# Fitting a minibinder to a DUF1795 protein

The target is a DUF1795 domain-containing protein from a Leptospiraceae bacterium. Its binding site is a broad stretch of beta sheet, rich in hydrophobic side chains and bordered by loops and a helix.

Target sequence: MSAESGSGPRTVVFRGTFFQLQLPDHWEHEIVENIPAFFDPDGNGVLQIAATRSPSGAYDIAEQMRTYLEQNRLEFLEDRVMSFERPDGSRCLACEFVRDNRFWLVHMIALGSRLLIVLYNADQVPDAASIQEVVGVIQSVQFLVEEATES

The 64-residue starting binder lays a helix across this site, then continues into strands that reach the neighboring surface.

Starting sequence: MRRRSGSRSRREKISENVRRIYRLLRSMKDDELEIDGVKWLGPEDDGGKWKLVSEGEDKFRFRR

Co-folded model of the target and the binder:
Amino acid sequence: MSAESGSGPRTVVFRGTFFQLQLPDHWEHEIVENIPAFFDPDGNGVLQIAATRSPSGAYDIAEQMRTYLEQNRLEFLEDRVMSFERPDGSRCLACEFVRDNRFWLVHMIALGSRLLIVLYNADQVPDAASIQEVVGVIQSVQFLVEEATES
Amino acid sequence: MRRRSGSRSRREKISENVRRIYRLLRSMKDDELEIDGVKWLGPEDDGGKWKLVSEGEDKFRFRR
């Protein structure tokens, strides 16, 4: 399936300065306050990804996840937070929960001084196909090589 | 016209995510953060000639 690509799902690339990802071609995006939102217009959830870089160095993603959860009056429970290293060497913490009849999926992904804050917010627990689609988008994230500044 | 009293509009979900994100960013210890969200290139043939143009500097800084 070389250039024909007909056997796989169709995707488009969204690219920032620090990262890119692949969206299903029927998904849409909107940039709000410098933070891209991604969604299936026929779906009931929104995926948002904020990418930041700290000039002072690496992130402690466990601290960031705990702070996020505490700010939203949720307990940080280590056995409910998944931790893993991605193929590119970045580290990820992930959890999901239901609050007030809404579904949340949260990832904190760090590579060196870069952090991605990933939030998915849906009206209800997504069915298996929908959640697999969202997870697939998150898994498609690639940290870009930092561009050389030759000015 | 409202149909589903229990549903949230897409705009409300986006606003909630943005608020939670910026609250977390403001609690970080750095004096300055760089935020990536300025530039979108998109597929060149999707919707014709659409293209997001960079605003000079490609990055924003968040300060406390």

All structures and binding effects described here are computed, and none has been measured. Each mutant is made from the incumbent, the best design so far, and compared with it. Swaps are always in the binder, and residues belong to the binder unless identified as the target's.

## The binder's second strand and the loop before it

What happens with K39F/G42R? The mutant is predicted to bind more tightly and becomes the incumbent. Lys39 only grazes the target, whereas Phe39 settles among target residues Phe14, Gly16, Phe19, Ile31 and Pro36, a nonpolar patch suited to an aromatic ring. Arg42 also forms a backbone-to-backbone hydrogen bond with the target's Val13, which Gly42 hardly reaches. Either swap could account for the gain.

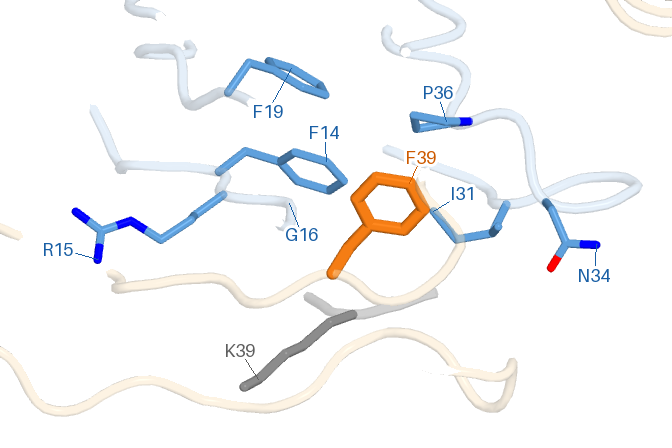
K39F beside target Phe14, Phe19, Ile31 and Pro36, with the old side chain in gray, the new one in orange and target residues in blue. Throughout, dashed lines are the polar contacts of just the one model drawn; the text counts only contacts that most of the models share.

How does D36N/E44D/F60E fare? It is computed to be unfavorable, so the incumbent stays. Asp36 hydrogen-bonds to the backbone of the target's Thr17 and Phe18. Asn36 keeps the backbone pairing with target Ala51 but leaves that loop, suggesting that a carboxylate suits it better than an amide. The other swaps remove only glancing contacts, though they may contribute.

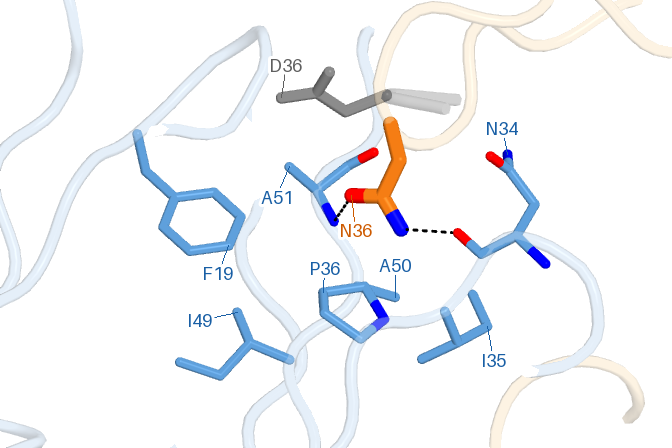
D36N near target Asn34, Ala50 and Ala51.

## The binder's helix and first strand

What does K13I/G37P/E57R do? It is expected to help, and all three swaps join the incumbent. Ile13 gives up the lysine's salt bridge to target Asp123 but stays against target Val46 and Asn121, with the valine a natural partner for its branched hydrocarbon. Pro37 makes little contact, while the backbones of Arg57, Ile35 and Asp36 gain hydrogen bonds to the target's Asn34. The credit cannot be assigned to one swap.

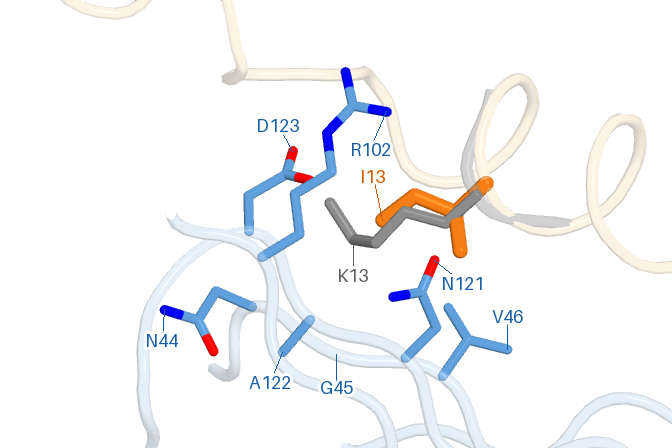
K13I near target Val46, Asn121 and Asp123.

Where does S7A/L33A lead? This mutant is predicted to bind more weakly and is set aside. Position 7 only brushes the target's Asp123 with either side chain. Leu33 rests against target Ser54, a contact the shorter alanine loses, which makes that swap the likelier cause.

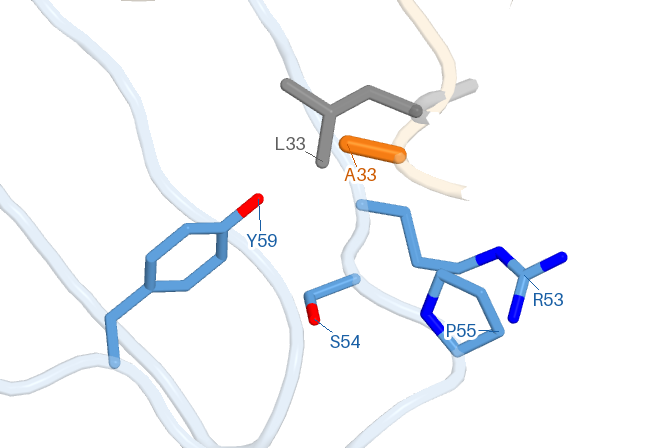
L33A beside target Arg53, Ser54 and Pro55.

What is the effect of R10K/S27D/I35V? The combination is expected to hurt and is not kept. Lys10 still lies against the target's Phe39 and Val46, but its hydrogen bond moves from the backbone of target Pro41 to that of Gly43. Asp27 preserves the bond to target Gln71. Val35 only skims target Asn34 and Thr52, where isoleucine fits closely, so looser packing may be part of the cost.

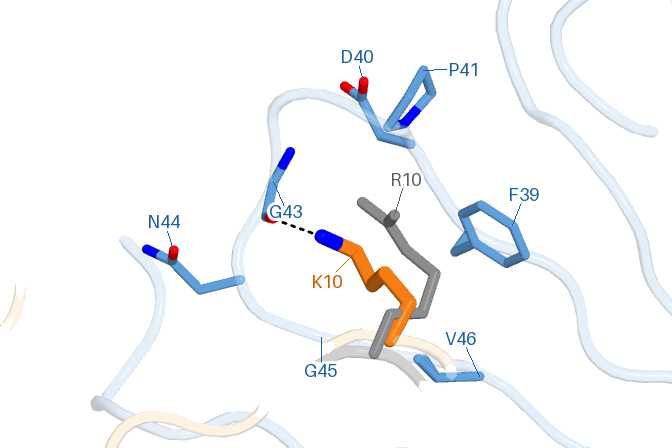
R10K among target Phe39, Pro41, Gly43 and Val46.

## The binder's N-terminal loop

Does R3A/R4A/G6A make a difference? It is computed to be unfavorable, and the incumbent holds. Neither arginine has a lasting target contact, and Gly6 merely grazes the target's Arg102. Some distant contacts disappear, including backbone bonds to target Asn34, but the swapped residues' own contacts do not explain the result.

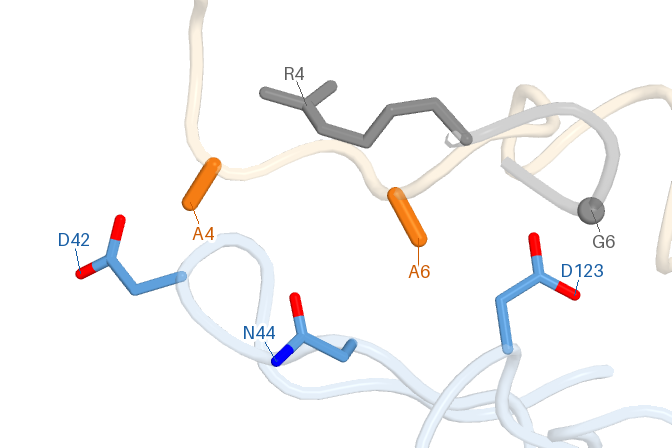
G6A and R4A near target Asp42, Asn44 and Asp123, with the old binder laid onto the new pose.

What about R8W/R11G? The pair is predicted to bind more weakly and is dropped. Although Arg8 sits near the like charge of target Arg102, it forms a salt bridge with target Asp123 and a hydrogen bond with target Asn121. Tryptophan removes the repulsion along with those attractions. Gly11 loses the salt bridge to target Glu30, and its flexibility may also loosen the helix.

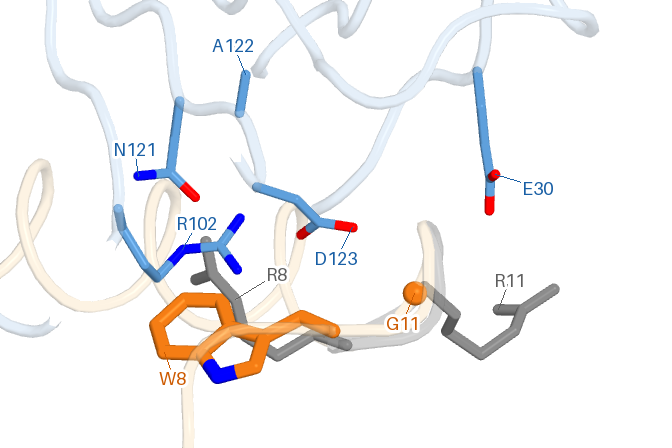
R8W and R11G with target Glu30, Arg102, Asn121 and Asp123.

## Along the helix and across the strands

How does R20Y/F39M compare? It is predicted to bind far more weakly, leaving the incumbent in place. Tyr20 trades the arginine's hydrogen bond to target Asn72 for contact with target Trp104. Met39 still reaches the target's Phe14, Ile31 and Pro36 but misses its Gly16 and Phe19. A flexible chain may fill this patch less well than a flat ring, though either swap could dominate.

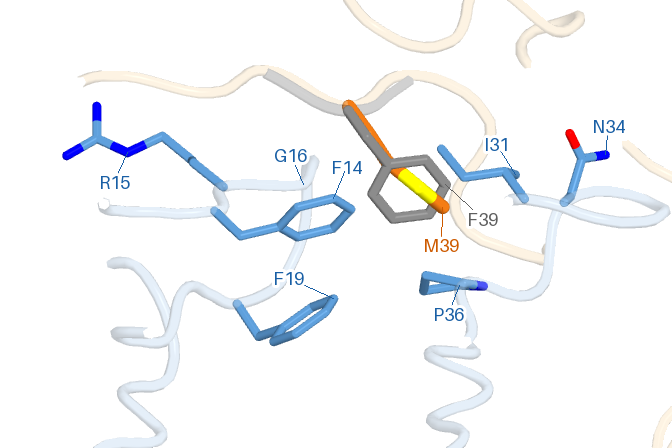
F39M among target Phe14, Gly16, Phe19, Ile31 and Pro36.

What comes of R11Q/E32D? These swaps are expected to hurt and are left behind. Asp32 gains contact with the target's Pro55, but neutral Gln11 cannot replace the arginine's salt bridge to target Glu30. Together with the earlier glycine mutant, this suggests that the charge pair is useful.

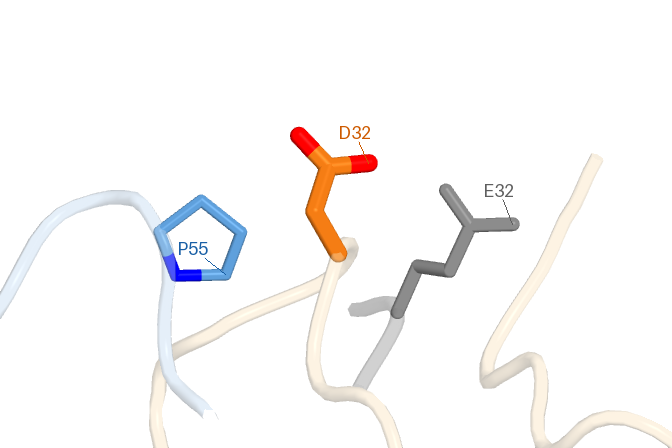
E32D beside target Pro55.

Which way does L25Y/R57H go? It is computed to be unfavorable and is not adopted. Tyr25 keeps the leucine's contact with target Thr52 and reaches target Ile117, while neighboring Leu24 loses its own contact with that isoleucine. His57 retains the backbone bond to target Asn34. The larger ring may simply crowd its neighbor aside.

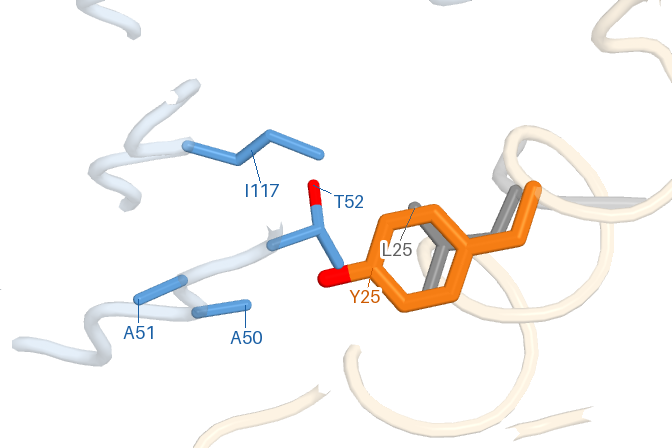
L25Y near target Thr52 and Ile117.

What happens with R8K/F39W? The mutant is predicted to bind much more weakly, so the incumbent stays. Lys8 remains near the positive charge of target Arg102, but without the arginine's salt bridge to target Asp123 or hydrogen bond to target Asn121. Trp39 retains the phenylalanine's partners and adds target Arg15. Lost polar bonds at position 8 could be responsible, as could an awkward fit of the bulkier ring.

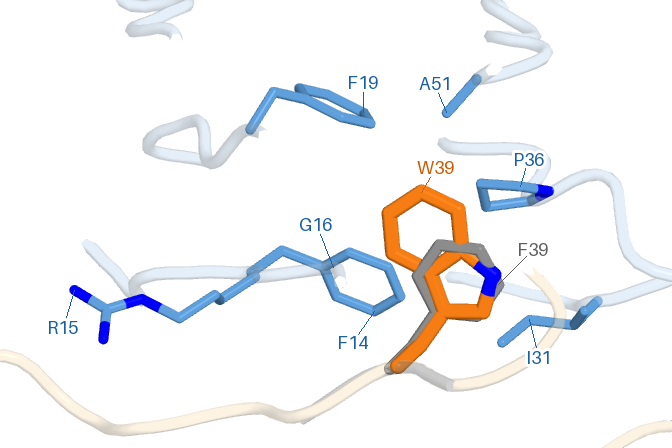
F39W among target Phe14, Arg15, Phe19, Ile31 and Pro36.

## The helix face and the outer loops

How does I14R/R20H/F60R turn out? It is computed to be strongly unfavorable and is discarded. Arg14 gains a salt bridge with target Glu30, but loses the isoleucine's contact with target Val32 and brings a charged residue against the target's nonpolar Ala37 and Val46. That mismatch is a plausible cost. His20 hydrogen-bonds to target Tyr68 as well as Asn72, while Arg60 loses the phenylalanine's contact with target Asn34.

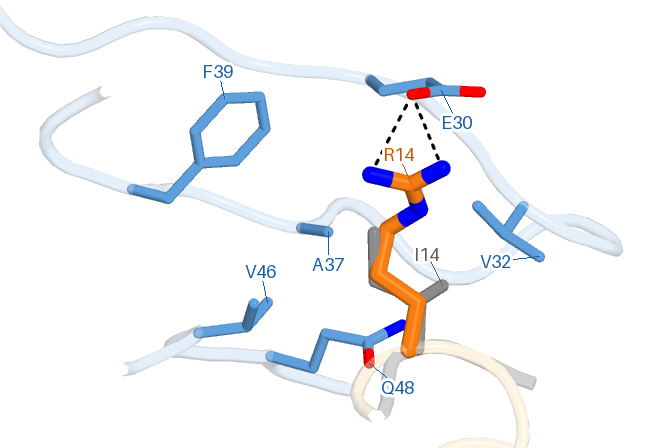
I14R near target Glu30, Val32, Ala37 and Val46.

What does L24V/W50Q bring? It is expected to hurt considerably, and neither swap is kept. Leu24 nestles among the target's Thr67, Tyr68, Met108 and Ile117. The shorter valine picks up target Gln64 but lets go of the threonine and methionine, and nearby Ile21 also loses contacts. Gln50 abandons the tryptophan's place against target Val13 and Arg15, so packing appears to suffer in separate regions.

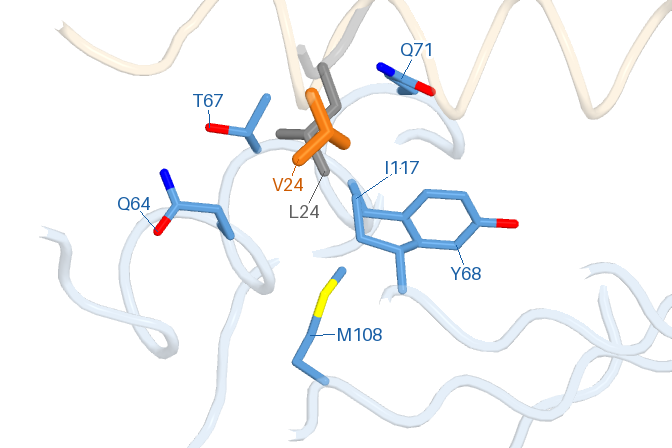
L24V among target Thr67, Tyr68, Met108 and Ile117.

Does M1L/G6A/D45A matter? The mutant is predicted to bind more weakly and is passed over. None of these positions has a firm target contact before or after, leaving the result unexplained. The backbone bond from Ile35 to target Asn34 disappears, but it does so in many unrelated mutants and says little about these swaps.

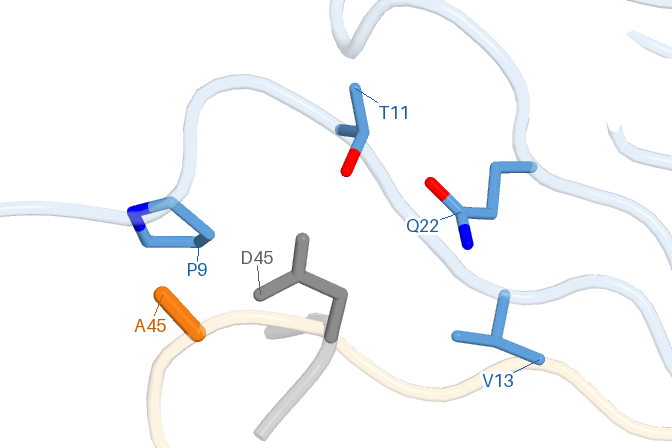
D45A with target Pro9, Thr11, Val13 and Gln22.

What follows from I14Y/Y22M/I35F? The set is computed to be highly unfavorable, and the incumbent remains. Tyr14 reaches the target's Glu30 and Phe39 but loses touch with its Gln48. Met22 gives up the tyrosine's hydrogen bond to the backbone of target Glu33, along with close packing there. Phe35 adds contact with the target's Ile35 but loses the backbone bond to its Asn34. The new aromatic contacts apparently fail to repay these losses.

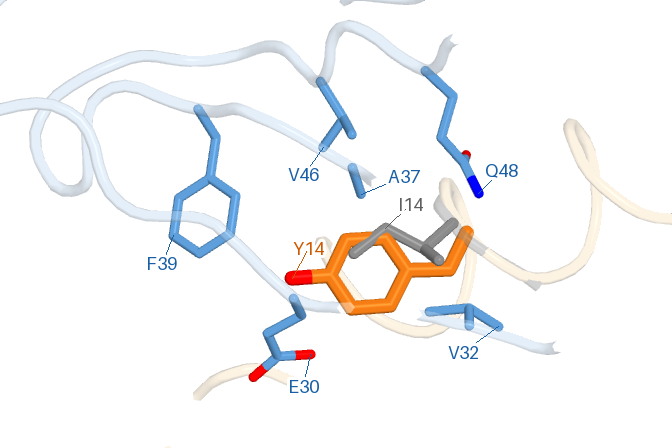
I14Y near target Glu30, Val32, Phe39 and Gln48.

How does L24S/L25S/D45T fare? It is predicted to bind far more weakly and is not carried forward. Ser24 keeps only target Tyr68 from the leucine's surroundings, and Ser25 loses target Thr52. The binder shifts, and Asp30 loses its hydrogen bonds to the target's Ser54 and Ser56. Since position 45 stays out of contact, replacing the leucines with small polar side chains is the likelier cause.

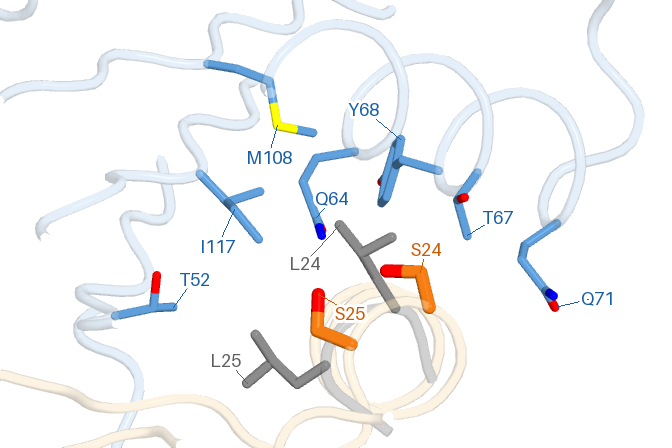
L24S and L25S with target Thr52, Tyr68, Met108 and Ile117.

## Around the target's Asn34 and Ile35

What is the effect of R11K/P37D? The pair is expected to hurt and is set aside. Lys11 keeps the positive charge but not the salt bridge to target Glu30, suggesting that arginine's reach or shape matters. Asp37 moves against target Asn34 while the binder's Ile35 loses contact with it. Removing proline may also relax the loop.

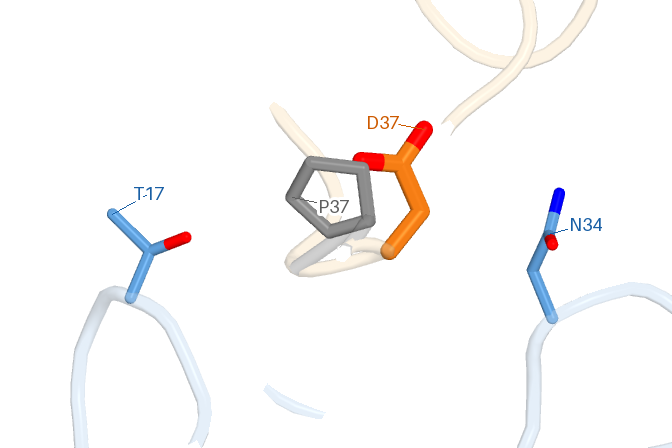
P37D beside target Thr17 and Asn34.

Where does G6N/I21F lead? It is computed to be unfavorable, so the incumbent is unchanged. Asn6 has no lasting target contact. Phe21 keeps the isoleucine's partners, target Ile35, Ala50, Ile117 and Leu119, and adds target Gln48. Elsewhere, Glu34 and Phe39 lose contact with target Phe18 and Phe19, respectively. The extra bulk may disturb the wider fit, but the local contacts offer no clear explanation.

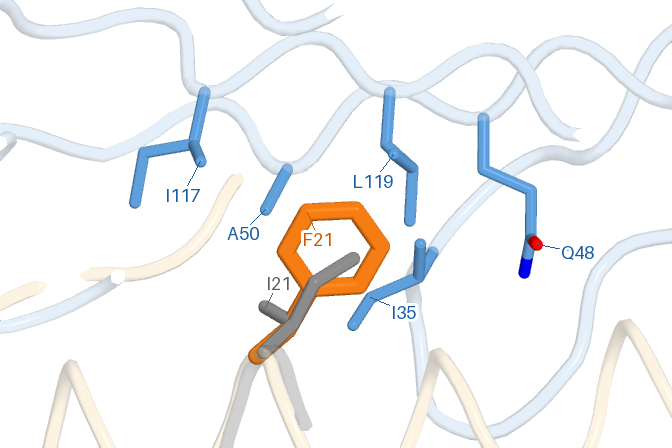
I21F among target Ile35, Gln48, Ala50, Ile117 and Leu119.

## The whole interface

The best design overall carries K13I/G37P/K39F/G42R/E57R. It is predicted to bind far more tightly than the starting binder, and its interface is modelled with confidence.

Final sequence: MRRRSGSRSRREIISENVRRIYRLLRSMKDDELEIDPVFWLRPEDDGGKWKLVSEGRDKFRFRR

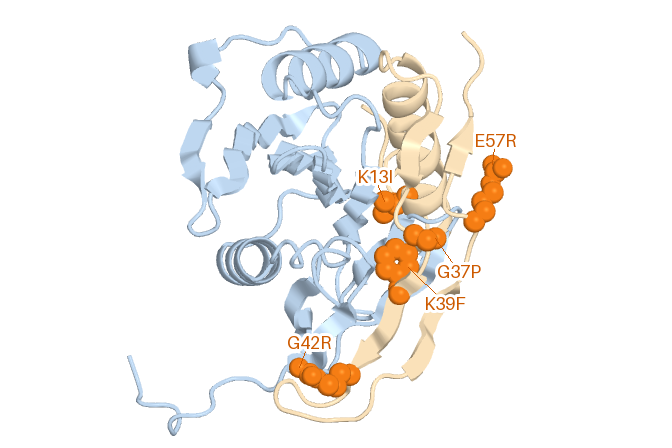
The final complex, with the target in pale blue, the binder in pale orange and side chains that differ from the start as orange spheres.

The predictions favor a helix that presents medium-sized aliphatic side chains to the target: Ile13 and Ile14 near its Val46, Ile21 over its Ala50 and Leu119, Leu24 against its Tyr68 and Met108, and Leu25 at its Thr52. On the binder's strands and loops, they favor Phe39 in the target's Phe14, Phe19 and Ile31 patch, supported by hydrophobic Leu33, Ile35 and Trp50 and by backbone pairing at position 42.

Around this core, the favored polar contacts are specific. Arg8 and Arg11 pair with target Asp123 and Glu30, Tyr22 bonds to the backbone of target Glu33, Arg20 reaches target Asn72, and Asp36 holds the target's Thr17 and Phe18 loop.

Because every mutant combines swaps, these preferences are inferences. Within that limit, the predictions argue against shrinking the interface leucines, putting charge at position 14, adding aromatic bulk at 14, 21 or 25, exchanging Phe39 for methionine or tryptophan, and treating lysine as a stand-in for a salt-bridging arginine.